# Reshaping a nanobody against an ECF transporter ATPase

A leucine projecting from a helix lay at the heart of this binding site, where the framework and loops of a nanobody converged. It belonged to the ATPase component of the general energizing module of ECF transporters from Staphylococcus aureus. All structures and binding effects described here were computed, not measured.

Target sequence: MNPDIIVVDEPTAGLDPQSKRQVMRLLKSLQTDENKTIILISHDMNEVARYADEVIVMKEGSIVSQTSPKELFKIKKKLADWHIGLPEIVQLQYDFEQKYQTKLKDIALTEEAFVSLYKEWQHEK

Starting nanobody: EVQLQASGGGFVQPGGSLRLSCAASGSTSGLRLVGWFRQAPGKEREFVSAIRWRGSSTSYYADSVKGRFTISRDNSKNTVYLQMNSLRAEDTATYYCAPLYSRGSGGGYGYWGQGTQVTVSS

The predicted pose of the binder on its target:
């Protein structure tokens, strides 16, 4: 039997940042090469932002949210209530928006996406 | 449940070679990827190499070891090997093997075991 679903529990815990990226890319290759669904259990919001297509938030055994990473990281008050931090790039974007009293066109889940949003913002000034 | 036990470490001079073994015991039916990791004192654990446990023997390497290390498996012995050639002082570390994921249940590698010490020194 070759099941369609693979569950991975905290696969990068304790690894340095570059090794975390390498392991996540290897797991992604299993998804693409074997056409599997990967369910990732993680506390690392940077990984969630970069790699997840959908996020399920669990609290006390119940699903309290099931949405995209972009939609999840927009609900800051609920994240605080759930004790879920922001990915570093999302926090950087919110700090930028507060400092310059502006709002970028979308929320960035990667550094590359933030640079693109920033360049667009510069042209529209 | 699968258990992976690393062995084969030792003391070797720079430029030397060593072969590590990762023996699997218990249930291997959910095992898909086996990885080698290492940790030097005062440093975070780093990825070294990985191999698919079943099917093709597709293998993966960190840039720092590519060309010097070769990962392989022997399915008849439920064992993965890491052949380390052209060893350097910076390869000194405790080496661990672990499954990268398990199938159909909560899993991963939360426990690394004891590892095996590799020391490269004159």

Residues are numbered sequentially along each chain, not by an antibody scheme. The central leucine was the target's Leu26, on a helix that also bore Val23, Leu30 and Glu34. Nearby, a target strand ran from Asp4 to Asp9 and led into a loop reaching Asp16. Each step below made one mutation in the template, meaning the best design up to that point.

## Step 1: Y101H

The binder's Tyr101, in CDR3, rested against the target's Ile6, Val8, Leu27 and Leu30. Y101H, when placed in the template, favorably shifted predicted binding and was carried forward.

His101 only grazed the target strand at Ile6, Val7 and Val8. Elsewhere, binder Phe47 lost contact with target Gln22, and binder Arg52 came near the like-charged target Lys36. These contacts did not explain the gain, though tyrosine may have been too bulky to sit comfortably between strand and helix.

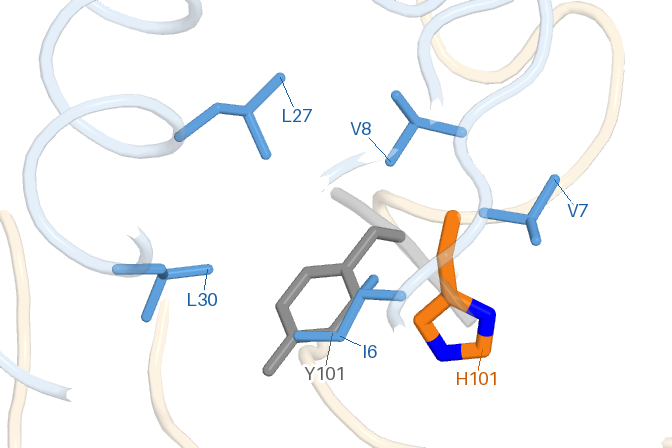
Y101H, with the old side chain in gray, the new one in orange, and target residues Ile6, Val7, Val8, Leu27 and Leu30 in blue. Each close-up shows one of several predicted models, with close polar atoms joined by dashes; the text counts only contacts that most of the models share.

## Step 2: H101F

Phenylalanine next replaced the binder's His101, which lay lightly along the target strand. Of the template and the H101F variant, neither was clearly the better predicted binder, so histidine stayed.

Phe101 nestled among the target's Val8, Val23, Leu26, Leu27 and Leu30, yet this hydrophobic contact brought no advantage. Since phenylalanine matched histidine where tyrosine had fallen short, the length or burial cost of the tyrosine hydroxyl may have been the earlier liability.

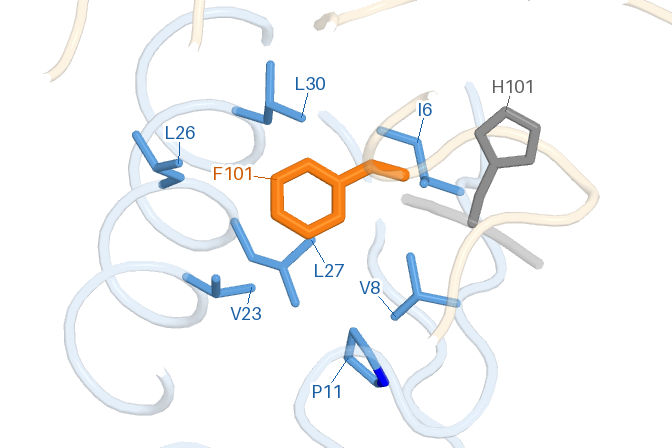
H101F among target residues including Val8, Val23, Leu26, Leu27 and Leu30.

## Step 3: L100F

The neighboring CDR3 residue, Leu100, leaned on the target's Leu26. Compared with the template, L100F produced looser predicted binding and was dropped.

Phe100 met the target's Val8, Val23 and Leu27 but gave up Leu26. A rigid, flat ring probably suited this part of the helix less well than a smaller, branched side chain, although both are hydrophobic.

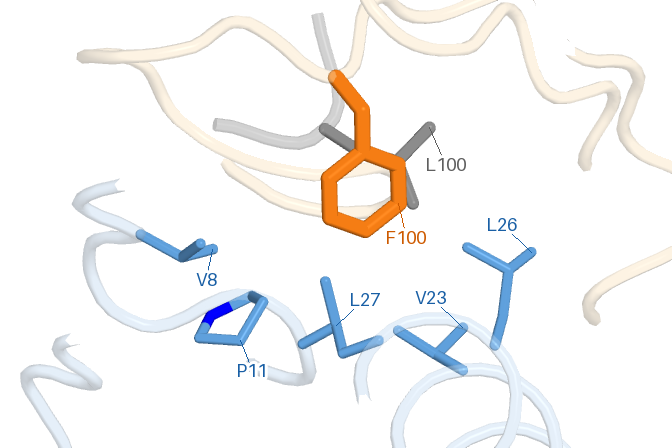
L100F with target residues Val8, Pro11, Val23, Leu26 and Leu27.

## Step 4: G107D

Gly107, in CDR3, had no lasting contact with the target in this template. Bearing G107D, the binder was predicted to bind with about the same strength, and glycine was retained.

Asp107 found no partner either. A carboxylate left in water would be expected to add little and cost little.

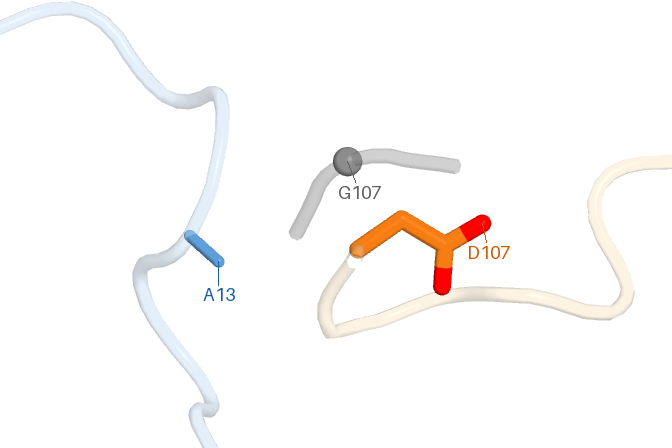
G107D near target Ala13, with the old binder laid onto the new pose.

## Step 5: H101E

The binder's His101, which brushed the target's Ile6, Val7 and Val8, was changed to glutamate. With H101E introduced, predicted affinity held steady, and the template was unchanged.

Glu101 skimmed the same residues and also target Asp9. Histidine, phenylalanine and glutamate had now fared alike, suggesting that this position demanded no particular charge or polarity.

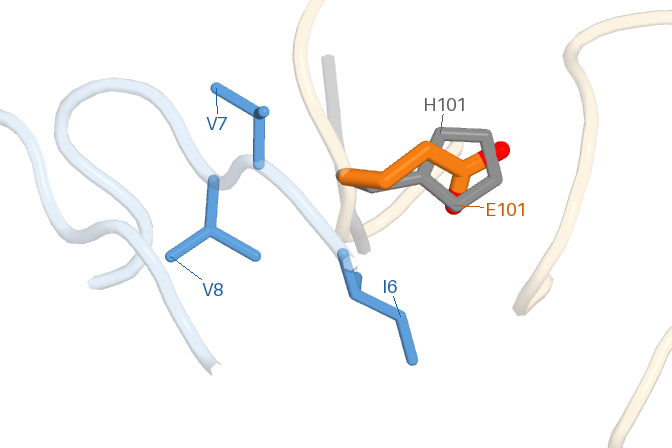
H101E beside target residues Ile6, Val7 and Val8.

## Step 6: R52W

Arg52, in CDR2, formed a salt bridge with the target's Glu34 but also sat close to its positively charged Lys36. Under R52W, computed affinity moved upward, and the variant became the template, now carrying Y101H/R52W.

Trp52 lay against the target's Ile6, Leu30 and Lys36, while binder Leu100 gained contact with target Val23. An indole can cover both aliphatic side chains and the hydrocarbon stem of a lysine. That burial, with relief from charge repulsion, plausibly outweighed the lost salt bridge.

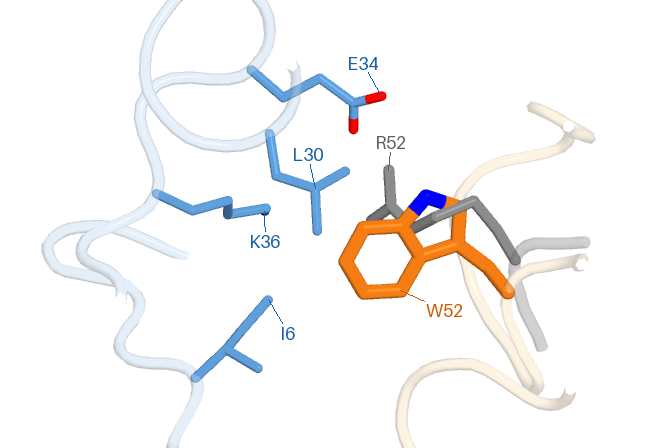
R52W with target residues Ile6, Leu30, Glu34 and Lys36.

## Step 7: S105R

Ser105, in CDR3, made a hydrogen bond to the backbone of the target's Pro11. S105R, when placed in the template, left predicted binding about where it was and was not kept.

Arg105 held no steady contact with the target. The serine's bond was perhaps worth little, as is common when water can supply an equivalent one.

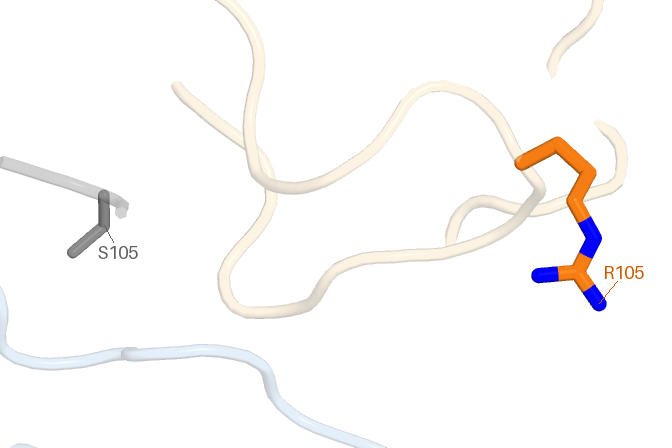
S105R, with the old binder laid onto the new pose and no target residue close enough to draw.

## Step 8: G104D

The backbone of Gly104, in CDR3, was hydrogen-bonded to that of the target's Glu10. Between the template and the G104D variant, the predictions favored neither, so glycine remained.

Asp104 lost the bond and formed nothing in its place. This stretch of the loop could apparently shift without much penalty.

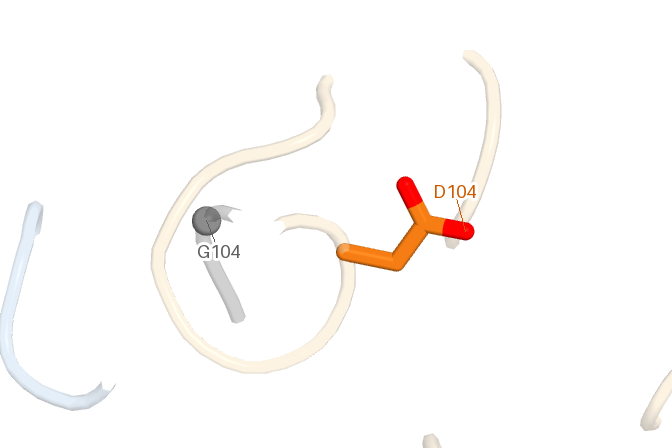
G104D, with the old binder overlaid on the new pose and no target residue within drawing range.

## Step 9: G106L

Gly106, also in CDR3, made glancing contact with the target's Ala13 and Gly14. Compared with the template, G106L produced equivalent modelled binding and was set aside.

Leu106 only just reached the target's Asp9. It seemingly found no hydrophobic hollow in which its larger side chain could be useful.

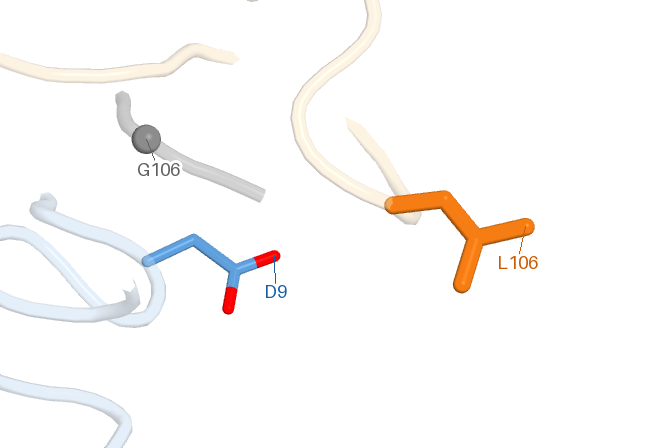
G106L near target Asp9, with the old binder laid onto the new pose.

## Step 10: H101W

In the current template, the binder's His101 lightly touched the target strand from Ile6 to Asp9. Bearing H101W, the binder was predicted to bind less strongly, and the mutation was discarded.

Trp101 merely brushed the target's Ile6 and Val8. Meanwhile, binder Trp52 lost its contact with target Ile6, and binder Leu100 parted from target Val23. Tryptophan and tyrosine, the largest residues tried here, had both trailed histidine, which suggested a size limit. The indole may also have crowded its neighbors out of place.

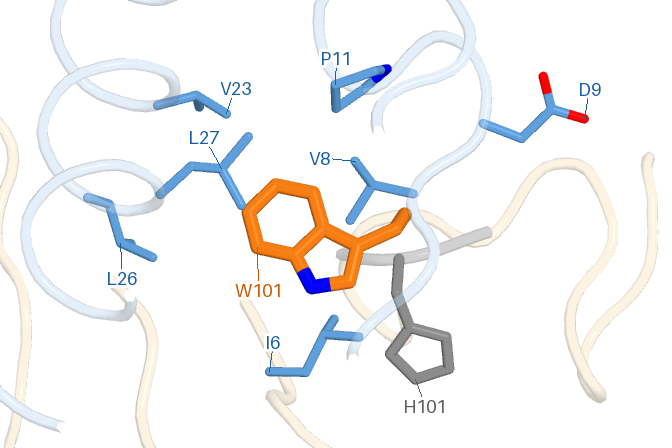
H101W among target residues including Ile6, Val8, Val23, Leu26 and Leu27.

## Step 11: R32P

Arg32, in CDR1, formed a salt bridge with the target's Asp4 and a hydrogen bond to its Ile5 backbone, despite lying near its Lys36. With R32P introduced, predicted affinity fell, so arginine stayed.

Pro32 made only faint contact with target Pro3, and binder Leu100 lost target Val23. Removing the polar links to the strand was a likely cause, though proline may also have distorted CDR1. Unlike R52W, this mutation took an arginine away from target Lys36 without supplying useful packing in exchange.

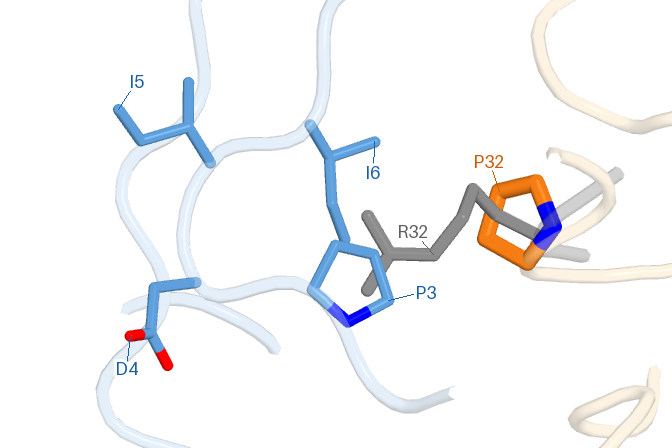
R32P with target residues Pro3, Asp4, Ile5 and Ile6.

## Step 12: G104Y

Tyrosine replaced the binder's Gly104, whose backbone bonded to the target's Glu10. Under G104Y, computed affinity did not move appreciably, and the template stood.

Tyr104 made no lasting contact, and the salt bridge from binder Arg32 to target Asp4 disappeared. That this loss was tolerated hinted that the setback with R32P involved more than the salt bridge alone.

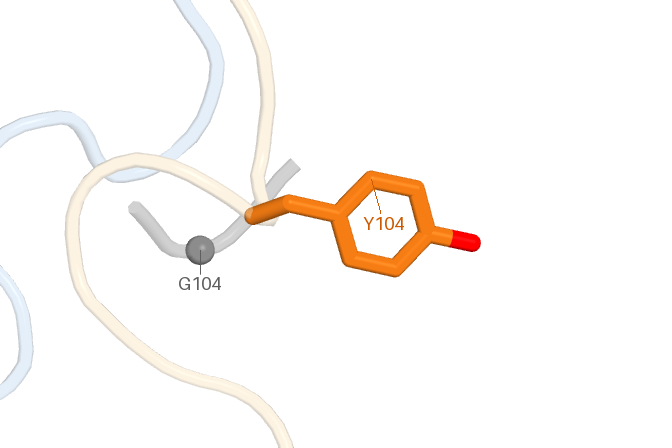
G104Y, with the old binder superposed on the new pose and no target residue near enough to show.

## Step 13: R103H

Arg103, in CDR3, lay against the target's Asp9 and formed a salt bridge with it. Placed in the template, R103H left predicted binding essentially where it was and was not adopted.

His103 no longer engaged the target. The ion pair may have repaid little more than the cost of stripping water from its charges.

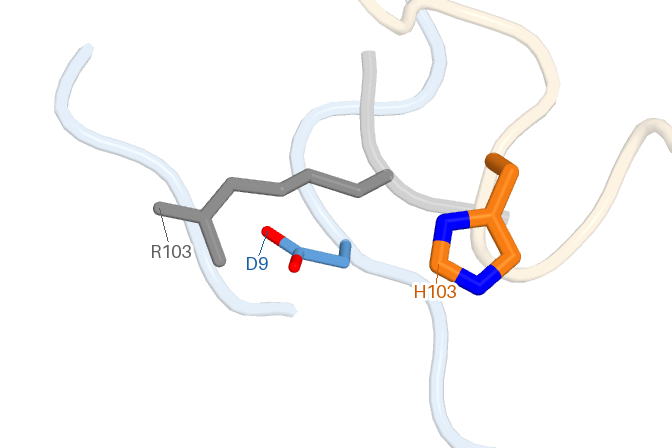
R103H beside target Asp9.

## Step 14: T58K

Thr58, in CDR2, sat at the very edge of contact with the target's Glu34. Of the template and the T58K variant, neither emerged as the better predicted binder, and threonine was kept.

Lys58 did form a salt bridge with target Glu34. Gaining an ion pair thus mattered as little as losing one had in the previous step, perhaps because desolvating and immobilizing a lysine offset the attraction.

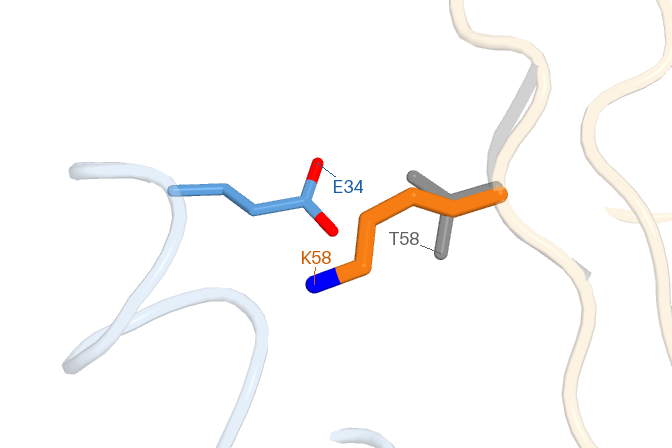
T58K beside target Glu34.

## Step 15: L33P

Leu33, in CDR1, pressed against Leu30 on the target helix. Compared with the template, L33P produced far looser predicted binding and was rejected.

Pro33 had no stable contact with the target. Binder Arg32 and Leu100 also let go of target Asp4 and Val23, respectively. New contacts from binder Phe47 to target Gln22 and from binder Tyr60 to target Ser29 did not compensate. Proline, which restricts the backbone and lacks an amide hydrogen, probably disturbed the loop as well as removing a hydrophobic contact.

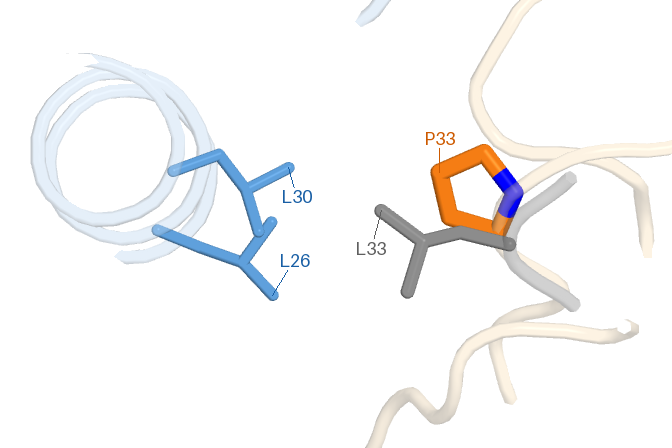
L33P with target residues Leu26 and Leu30.

## Step 16: G104K

Lysine was placed at the binder's Gly104, the backbone partner of target Glu10. Bearing G104K, the binder was predicted to bind with much the same strength, so the template was retained.

Lys104 found no steady partner, and binder Leu100 lost target Val23, a contact that therefore seemed dispensable by itself. Acidic, aromatic and basic residues had all been tolerated at position 104, probably because none engaged the target.

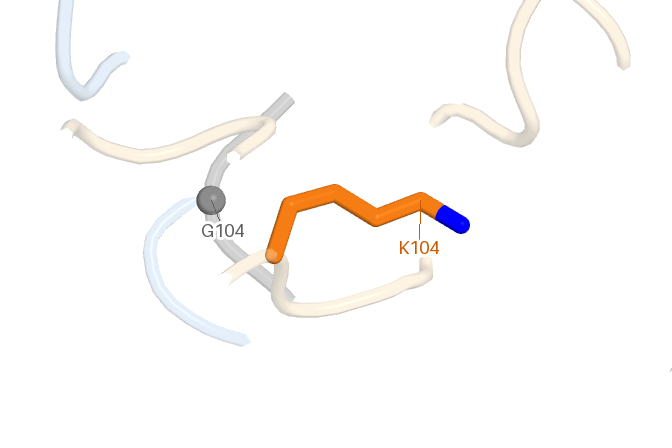
G104K, with the old binder laid onto the new pose and no target residue close enough to appear.

## Step 17: S102G

Ser102, in CDR3, made slight contact with the target's Asp9. With S102G introduced, modelled affinity held steady, and serine remained.

Gly102 formed a backbone hydrogen bond with target Val7, while binder Leu100 again lost target Val23. Any benefit from the new bond may have been offset by the cost of ordering a more flexible loop.

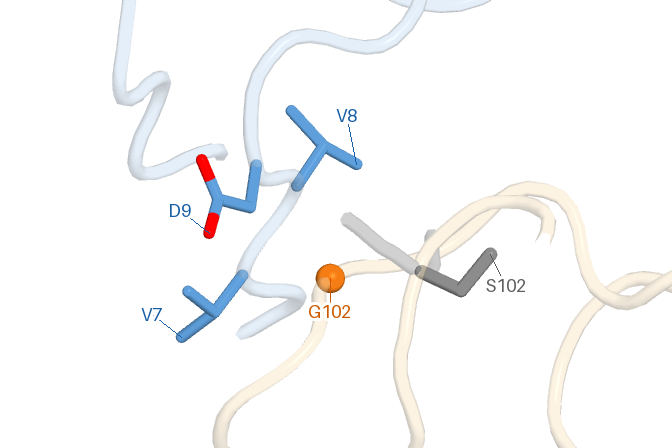
S102G alongside target residues Val7, Val8 and Asp9.

## The resulting design

The best design overall carried Y101H/R52W. It was predicted to bind far better than the starting nanobody, although confidence in its modelled interface was only moderate.

Final nanobody: EVQLQASGGGFVQPGGSLRLSCAASGSTSGLRLVGWFRQAPGKEREFVSAIWWRGSSTSYYADSVKGRFTISRDNSKNTVYLQMNSLRAEDTATYYCAPLHSRGSGGGYGYWGQGTQVTVSS

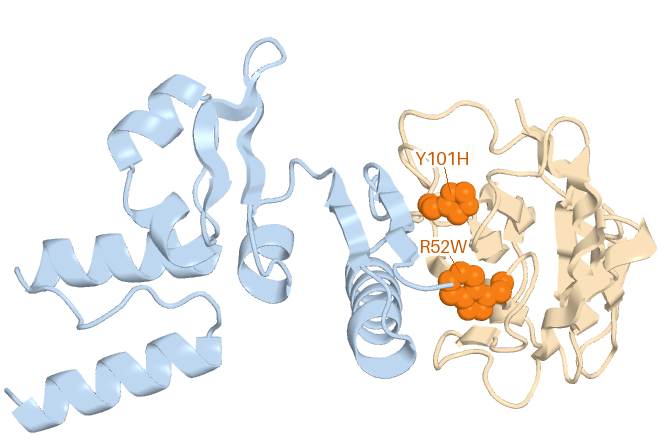
The whole final complex, with the target in pale blue, the binder in pale orange, and the side chains changed by Y101H/R52W as orange spheres.

## What this target wants from a binder

The predictions favored well-fitted hydrophobic coverage of the target's helix and adjoining strand. In the binder, that meant tryptophan at 52 against target Ile6, Leu30 and Lys36, leucine at 33 against target Leu30, and leucine at 100 against target Val23 and Leu26. Binder Arg32 added polar links to the strand. Position 101 favored moderate size, with histidine, phenylalanine and glutamate faring alike.

The binder's framework also carried part of the interface. Phe47 and Tyr60 met the target helix, while Phe37, Glu44 and Arg45 met the target loop at Leu15 and Asp16. None was mutated, so their preferences remained untested.

The predictions disfavored tyrosine or tryptophan at binder position 101, phenylalanine at 100, and proline at 32 or especially 33. Because only proline was tried at those CDR1 positions, side-chain and backbone effects could not be separated. Mutations from 102 to 107 and an added salt bridge at 58 made little difference. Overall, the predictions rewarded side chains that fitted the hydrophobic patch more than they rewarded extra contacts alone.